# Reshaping a nanobody against a Roridomyces roridus ABM domain

The target was an ABM domain-containing protein from Roridomyces roridus.

Target sequence: MVYVVIANMYANEGADIEQQLRTKLPELARGFLETEKGTLTWIPLQDTKDPRKWTIFERYENETSFAAHATEEIQAFLIPKIDVTKLELRFYNEL

Starting nanobody, numbered sequentially along the chain: EVQLVESGGGLVQPGGSLRLSCAASGRRFTRQPLGWFRQAPGKGRELVASISRSGTTTYYPDSVEGRFTISRDNAKRMVYLQMNSLRAEDTAVYYCAAIPLYFPDRRTGYWGQGTQVTVSS

Structure prediction before any mutation:
Amino acid sequence: MVYVVIANMYANEGADIEQQLRTKLPELARGFLETEKGTLTWIPLQDTKDPRKWTIFERYENETSFAAHATEEIQAFLIPKIDVTKLELRFYNEL
Amino acid sequence: EVQLVESGGGLVQPGGSLRLSCAASGRRFTRQPLGWFRQAPGKGRELVASISRSGTTTYYPDSVEGRFTISRDNAKRMVYLQMNSLRAEDTAVYYCAAIPLYFPDRRTGYWGQGTQVTVSS
Repeated sequence: MVYVVIANMYANEGADIEQQLRTKLPELARGFLETEKGTLTWIPLQDTKDPRKWTIFERYENETSFAAHATEEIQAFLIPKIDVTKLELRFYNEL
Repeated sequence: EVQLVESGGGLVQPGGSLRLSCAASGRRFTRQPLGWFRQAPGKGRELVASISRSGTTTYYPDSVEGRFTISRDNAKRMVYLQMNSLRAEDTAVYYCAAIPLYFPDRRTGYWGQGTQVTVSS
């Protein structure tokens, strides 16, 4: 079954933080989709009303593919940019 | 379940040092990045140090960078926070917690009971 991840994040305040996310997240998405066979979808989204609210919509061939995707590069980029106490991941099976 | 036990807090004078320890049980310790957080009275919890699953990548906010050092020992299931050059504004309850970037966890956070650090002359 396709494994779906919804990652909800709240960015730290600052126009520089917002710009870094706007620039880097699409670049990471392209890299994952080009290099990771098991990564089917990786779409970064910004809330239309609160520029600090971000969501990544992710689809993987299976849970193992998600575990293999989770790299220290993503971690090193995201942790300084978000309020990790508000990080929320939700997981689904696609029907 | 993950259970985290913080220790090493206490009363220290400004400029002093403390080393906090976090003992973890459960199978998720080595699978996730870990962080030290603090909560001062009337404030929310804030991250003061994080460390990657492997222990090779760390992060510190500006308020503590150069003074605090996080480390982990995956074989012993321990994470540590060395705090140097302590200031009154570092007074808080300190918590060790996983940062759930890699694994499903929709339950309430894995906060320990915390350990009090008080910096006072």

Nothing here was measured; every structure and every outcome is a computed prediction.

## Step 1: Ile99Tyr + Tyr102Arg

We began in the binder's CDR3. Ile99 rested against target Val84, while Tyr102 lay against target Ala70 and Thr71, hydrogen bonding to the Thr71 backbone and to Gln75.

The pair was predicted to diminish binding sharply. The variant could not be placed reliably on the target, so we had no new contacts to explain the loss, and the starting design remained our reference.

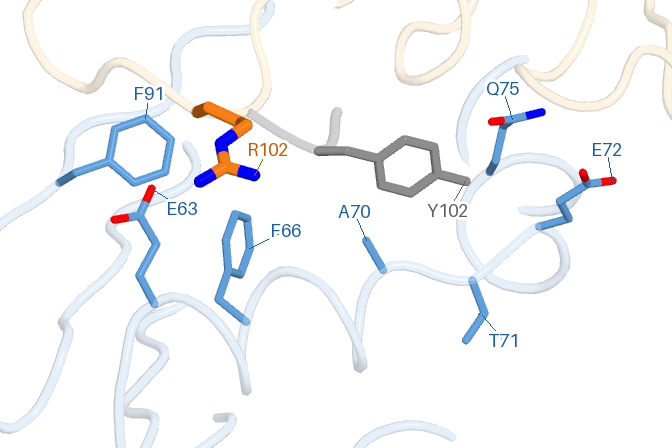
Tyr102Arg overlaid on the earlier pose near target Ala70, Thr71 and Gln75, with the old side chain gray, the new one orange and target residues blue. Only one of the repeated predictions is pictured each time, with dashes for its possible hydrogen bonds; the text goes by what most predictions agree on, which may be fewer bonds.

## Step 2: Thr108Asp

Farther along CDR3, an acid replaced Thr108, which had no lasting contact with the target.

Predicted binding was essentially unchanged. The aspartate found no partner either, which probably explains why its charge mattered so little. It was not kept.

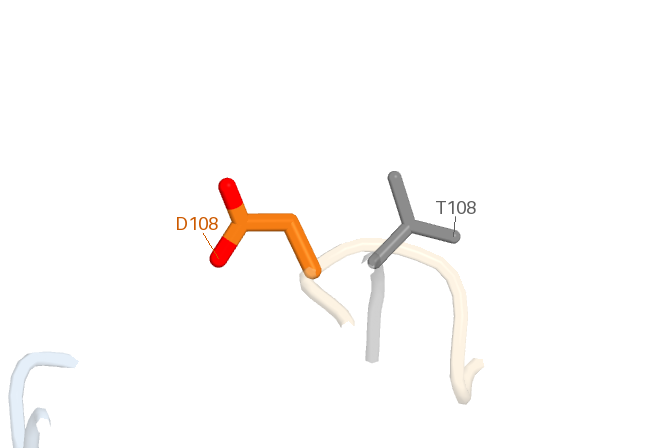
Thr108Asp, with no target residue near enough to draw.

## Step 3: Ser50Met + Ser52Asp + Thr56His + Tyr59Ile

Over in CDR2, Ser50 touched target Ile79, Tyr59 covered target Ile79 and Pro80, and Ser52 and Thr56 both hydrogen bonded to target Glu72.

The modelled interface deteriorated badly, and no dependable pose emerged. An aspartate facing a glutamate may have been repelled, but we could not single it out among four replacements.

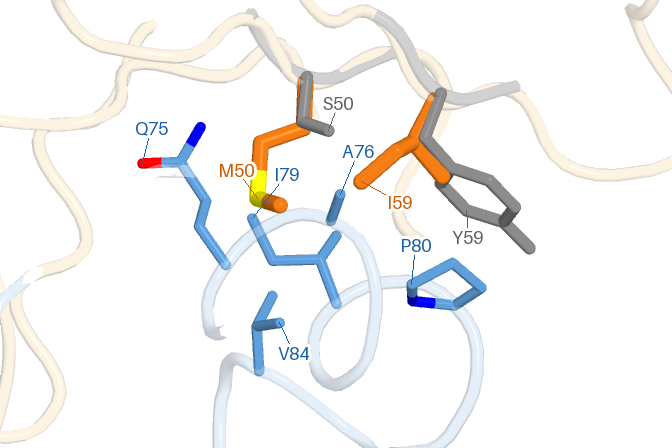
Tyr59Ile and Ser50Met overlaid on the earlier pose near target Ile79, Pro80 and Val84.

## Step 4: Arg53Ser

This replacement shortened CDR2's Arg53, which hydrogen bonded to the backbone of target Ala70.

The variant was expected to bind about as well as the reference. Ser53 bonded to target Glu72 instead, while binder Ser52 stopped packing against that glutamate. One polar contact seems to have stood in for another, and the reference kept its arginine.

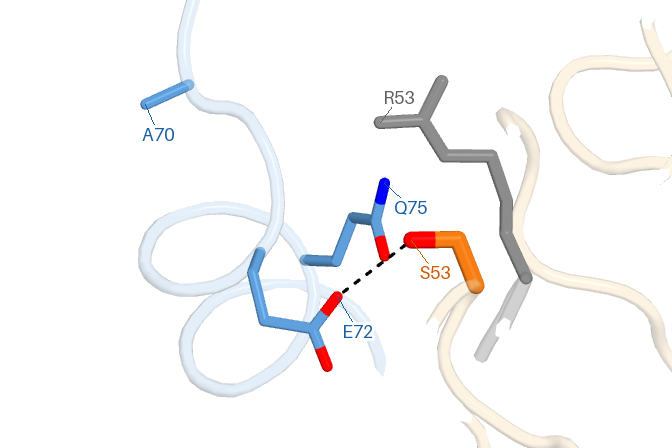
Arg53Ser beside target Ala70, Glu72 and Gln75.

## Step 5: Ser54Lys + Leu101Glu

Here two neutral residues became charged. Ser54 in CDR2 hydrogen bonded to target Glu72 through both backbone and side chain, and Leu101 in CDR3 nestled against target Gln75, Ile79 and Leu87.

The result was expected to be a weaker binder. Lys54 only grazed Glu72, Glu101 had no stable contact, and the nanobody shifted, separating its Arg53 from target Ala70 and its Pro104 from target Phe91. Losing the serine's bonds and offering a carboxylate to a largely hydrophobic patch were both plausible causes.

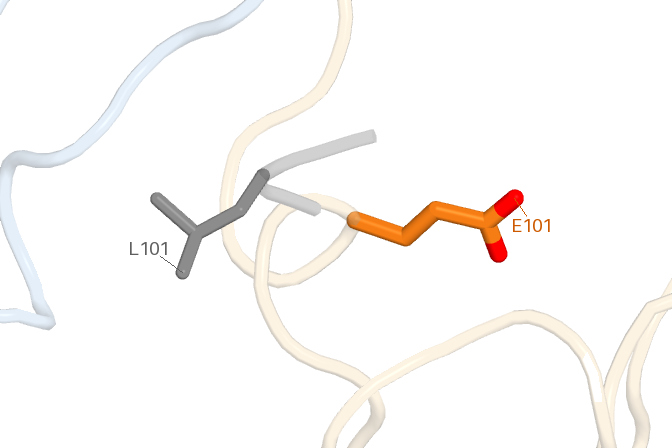
Leu101Glu, with the old binder overlaid on the new pose and no target residue near enough to draw.

## Step 6: Thr57Tyr

Next, an aromatic ring replaced Thr57, a CDR2 residue that only brushed target Glu72 and Ala76.

This was predicted to boost binding. Tyr57 lay across Glu72, Glu73 and Ala76 on the target helix, and the backbone of binder Arg53 gained a bond to Glu72. The broader contact apparently outweighed the loss of Ser50's packing and the earlier hydrogen bonds from Ser52 and Arg53. This variant became the reference.

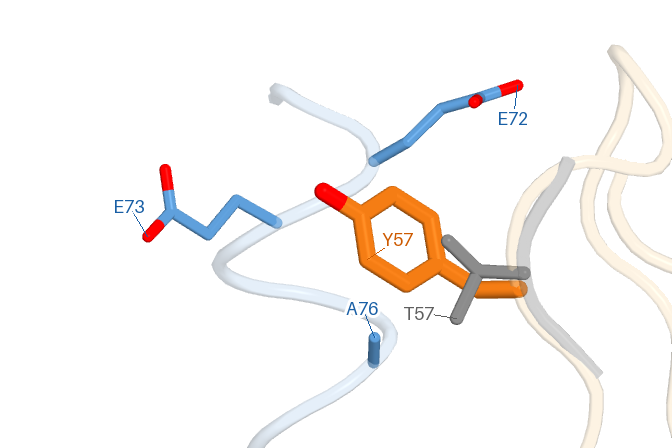
Thr57Tyr beside target Glu72, Glu73 and Ala76.

## Step 7: Pro33Phe + Tyr57His + Tyr59Met + Pro100Ile

All three loops changed together. Pro33 in CDR1 touched target Gln75, the two CDR2 tyrosines covered target Glu72, Glu73, Ala76, Ile79 and Pro80, and Pro100 in CDR3 skimmed target Leu87 and Leu89.

The prediction was for a much weaker binder, with no trustworthy pose. Removing two prolines could have loosened the loops, and removing the tyrosines could have cost packing, but we had no contacts to check either idea.

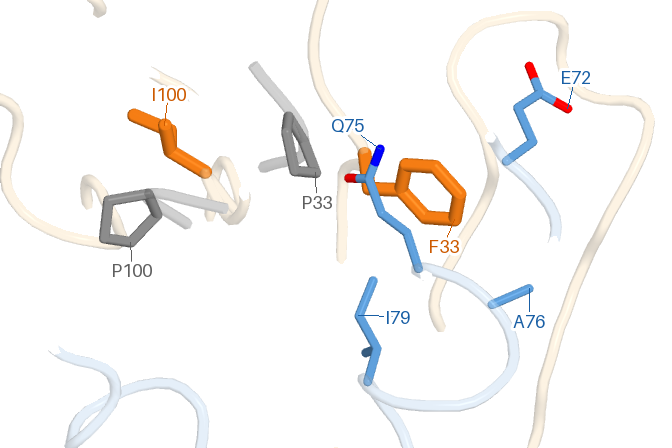
Pro33Phe and Pro100Ile, with target Glu72, Gln75, Ala76 and Ile79.

## Step 8: Thr56Arg + Tyr102His + Pro104Asn + Thr108Asp

In the reference, CDR2's Thr56 now only grazed target Glu72. In CDR3, Tyr102 touched target Ala70, Pro104 touched target Phe91, and Thr108 had no steady partner.

With these replacements the modelled interface improved, and all four were carried forward. The pose shifted, bringing His102 against target Glu88 and Leu89 with a hydrogen bond to the Leu89 backbone. Binder Pro100 settled onto target Leu87 and Leu89, and Ser52 regained its bond to Glu72, although Leu101 left its former patch.

Arg56 still only grazed Glu72, and Asn104 and Asp108 made no lasting contact. A reseated CDR3 was a likely explanation, but the credit belonged to the whole set.

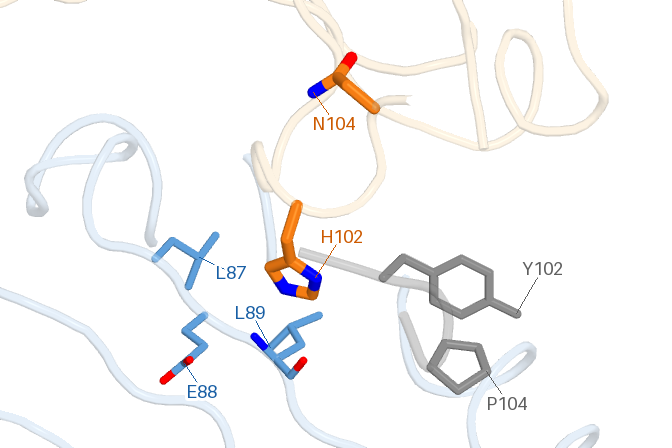
Tyr102His and Pro104Asn, with the old binder overlaid on the new pose, near target Leu87, Glu88 and Leu89.

## Step 9: Arg53Tyr + Arg56Asn + Tyr57Asn + Pro100Met

In CDR2, Arg53 now bonded to the target's Ala70 backbone and leaned on its Glu72, which Arg56 skimmed. Tyr57 covered its helical patch and bonded to target Glu73, while CDR3's Pro100 met target Leu87 and Leu89.

Replacing them was predicted to diminish binding. In a shifted pose, Asn57 retained only target Ala76 and Met100 only Leu87; Tyr53 hardly reached Glu72, and Asn56 had no steady partner. Thinner packing across both loops probably accounted for the decline.

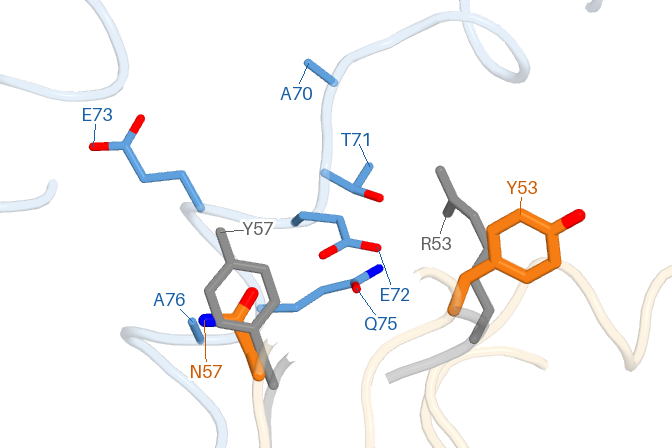
Tyr57Asn and Arg53Tyr near target Ala70, Glu72, Glu73 and Ala76.

## Step 10: Pro33Ser

Back in CDR1, serine replaced Pro33, which sat against target Gln75 and Ile79.

The modelled interface held level. Ser33 hydrogen bonded to Gln75, and binder Ser50 picked up contact with Ile79. That looked like an even trade, and the proline stayed.

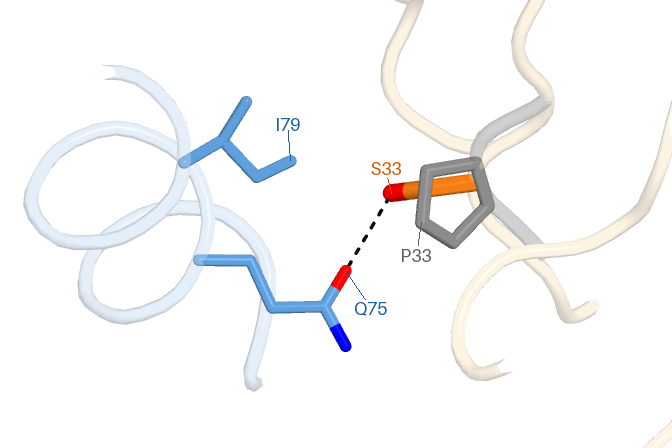
Pro33Ser beside target Gln75 and Ile79.

## Step 11: Arg53Trp + Ser54Lys

These CDR2 neighbours both addressed target Glu72, Arg53 by packing and Ser54 by hydrogen bonding. Arg53 also held the target's Ala70 backbone.

A weaker binder was expected from this pair. The pose moved, with the Trp53 backbone bonding to target Gln75 and the backbone of binder residues 54 to 56 to Glu72. Lys54 packed against that glutamate, but CDR3 lost contacts with target Thr85, Glu88 and Leu89. New bonds in one loop may thus have come at the other loop's expense.

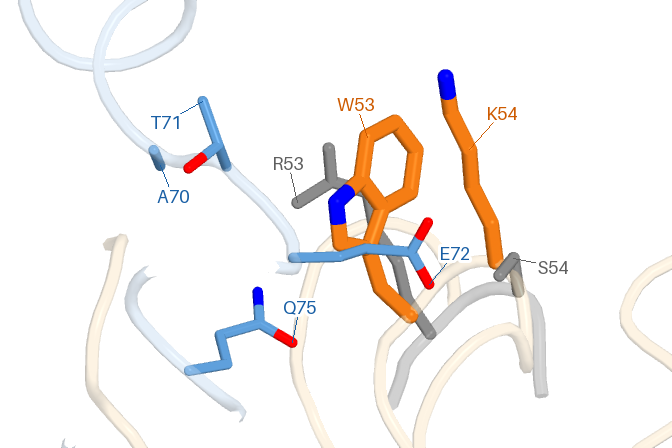
Arg53Trp and Ser54Lys near target Ala70, Glu72 and Gln75.

## Step 12: Arg53Ser

The replacement from step 4 returned on the current reference, again removing the CDR2 arginine, whose partners were target Ala70 and Glu72.

It was predicted to diminish binding. Ser53 bonded to Glu72 as before, but CDR3 lost packing on target Thr85, Glu88 and Leu89 as Leu101 returned to its original patch. Those distant losses might explain why a once neutral replacement became costly in a different background.

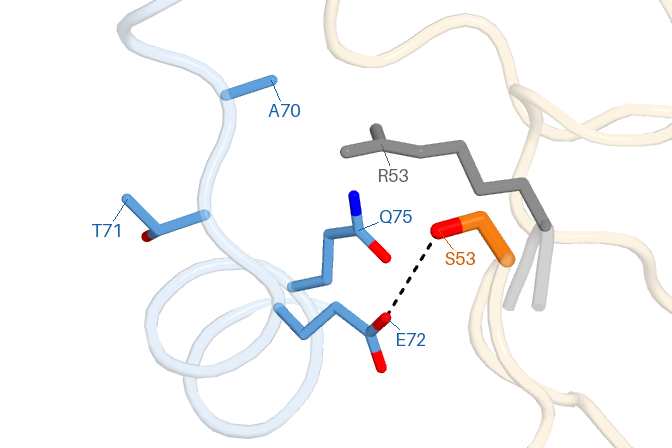
Arg53Ser beside target Ala70, Thr71, Glu72 and Gln75.

## Step 13: Arg53Ala + His102Tyr

That same arginine became alanine, while CDR3's His102, which engaged target Glu88 and Leu89, reverted to tyrosine.

Expected binding hardly moved, and the reference stood. The Ala53 backbone bonded to target Glu72, and in a shifted pose Tyr102 met target Phe66 and Ala70. New packing by binder Ile99 and Leu101 may have offset contacts lost with target Thr85, Leu89 and Phe91.

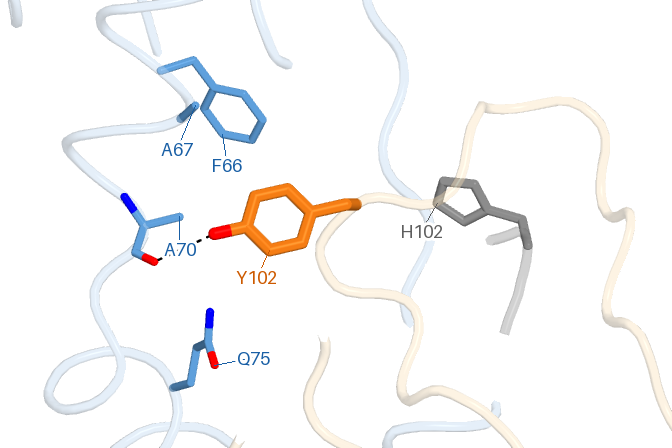
His102Tyr, with the old binder overlaid on the new pose, near target Phe66 and Ala70.

## Step 14: Ser52Arg + Arg53Lys + Tyr57His + His102Arg

Ser52, Arg53 and Tyr57 gathered around target Glu72 from CDR2, with Ser52 hydrogen bonding to it. His102 in CDR3 held target Glu88 and Leu89.

Here the modelled interface deteriorated severely. Arg52 did form a salt bridge with Glu72, but the pose shifted and the other new residues made only glancing contact. Binder Ser54 lost its bonds to Glu72, and framework Leu47 left target Val84. The salt bridge apparently could not repay that wider disruption.

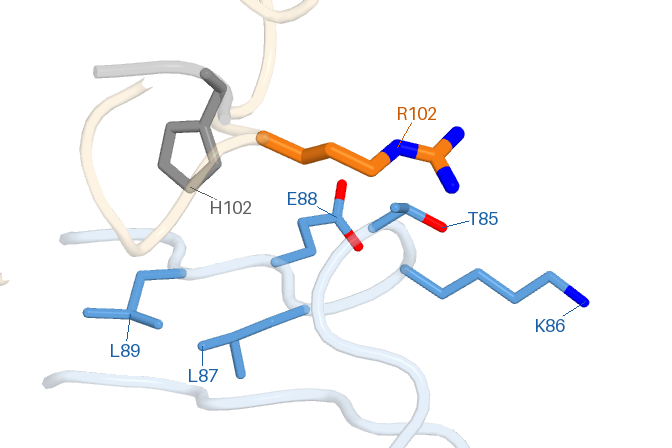
His102Arg near target residues Thr85 through Leu89.

## Step 15: Arg28Thr + Arg53Ala

Two arginines were replaced: Arg28 in CDR1, with no steady partner, and Arg53 in CDR2, which contacted target Ala70 and Glu72.

No appreciable change in binding was predicted, and neither replacement was kept. Thr28 made no lasting contact, and Ala53 just brushed Glu72. The Arg53 contacts therefore seemed dispensable, although local contacts did not explain why serine had fared worse on this reference.

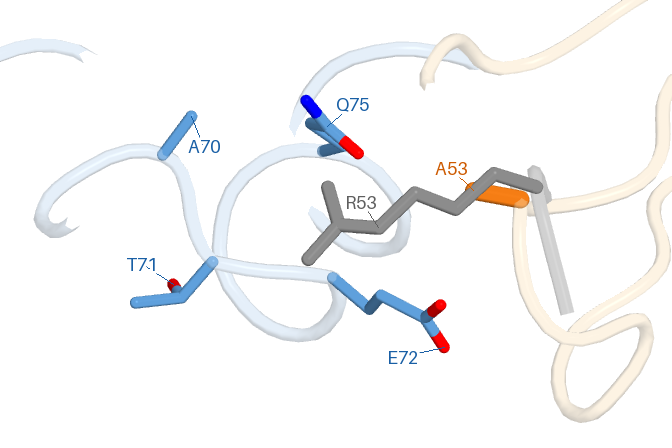
Arg53Ala beside target Ala70, Thr71, Glu72 and Gln75.

## Step 16: Ser50Phe + Ser54Tyr + Ile99Phe + His102Ala

In CDR2, Ser50 skimmed target Ile79 and Ser54 bonded to target Glu72. In CDR3, Ile99 touched target Val84, and His102 held target Glu88 and Leu89.

This variant was expected to be a far weaker binder. Both phenylalanines packed against Ile79, and Phe99 kept Val84, but Tyr54 scarcely met Glu72 and Ala102 had no stable contact. Added hydrophobic bulk seemingly could not replace the lost hydrogen bonds and histidine packing.

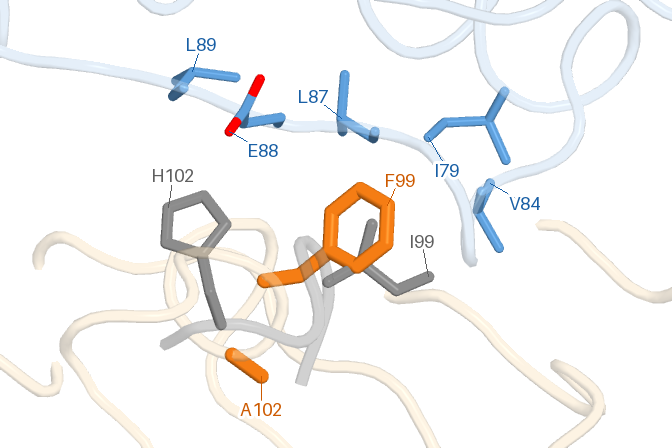
Ile99Phe and His102Ala near target Ile79, Val84, Glu88 and Leu89.

## Step 17: Gly55Ser + Phe103Ser

Serines replaced CDR2's Gly55, which grazed target Glu72, and CDR3's Phe103, which lay against target Leu89 and Phe91.

The pair was predicted to boost binding and became the reference. Neither serine did much directly: Ser55 had no steady contact, and Ser103 only skimmed target Phe66, Leu89 and Phe91. However, binder Ile99 and Leu101 gained packing on target Ile79, and Leu101 on Gln75, as Pro100 released target Leu87 and Leu89. Losing the ring may have let CDR3 resettle, though neither replacement was tested alone.

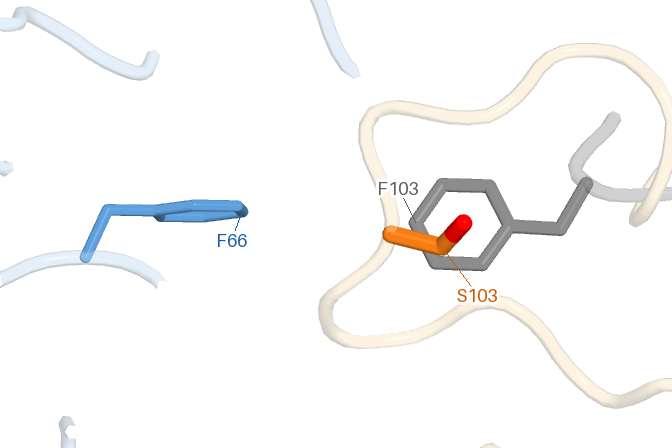
Phe103Ser near target Phe66, with the old binder overlaid on the new pose.

## The final design and what the target favored

That last reference was the best overall and was expected to be a much stronger binder than the start. It carried Gly55Ser + Thr56Arg + Thr57Tyr + Tyr102His + Phe103Ser + Pro104Asn + Thr108Asp.

Final sequence: EVQLVESGGGLVQPGGSLRLSCAASGRRFTRQPLGWFRQAPGKGRELVASISRSSRYTYYPDSVEGRFTISRDNAKRMVYLQMNSLRAEDTAVYYCAAIPLHSNDRRDGYWGQGTQVTVSS

In its confidently modelled interface, two CDR3 residues had new partners. His102 lay against target Phe66, His69 and Thr71 and bonded to the Phe66 backbone. Asn104 hydrogen bonded to target Tyr3 and Glu63 and touched Phe66 and Phe91.

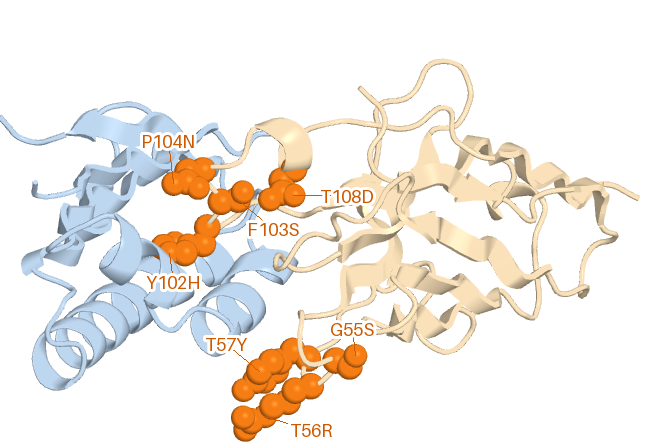
The final complex, with the target pale blue, the binder pale orange and side chains that differ from the start as orange spheres.

So what did this target want? Around its Glu72, the predictions favored small polar serines at binder positions 52 and 54, with Ser54 supplying hydrogen bonds. They also favored a broad tyrosine at 57 along the helix, the only gain traced to a single replacement.

The target's hydrophobic Ile79, Pro80, Val84 and Leu87 suited nonpolar and aromatic partners: binder Pro33, Tyr59, Ile99 and Leu101, with framework Phe37 and Leu47. Farther along CDR3, the favored combination was histidine at 102, a small residue at 103 and asparagine at 104.

The predictions argued against bulky or charged residues at binder positions 52 and 54, an acid at 101 and giving up Tyr57, though each warning came from combined replacements. They also disfavored gaining a salt bridge or extra packing at the cost of established contacts elsewhere.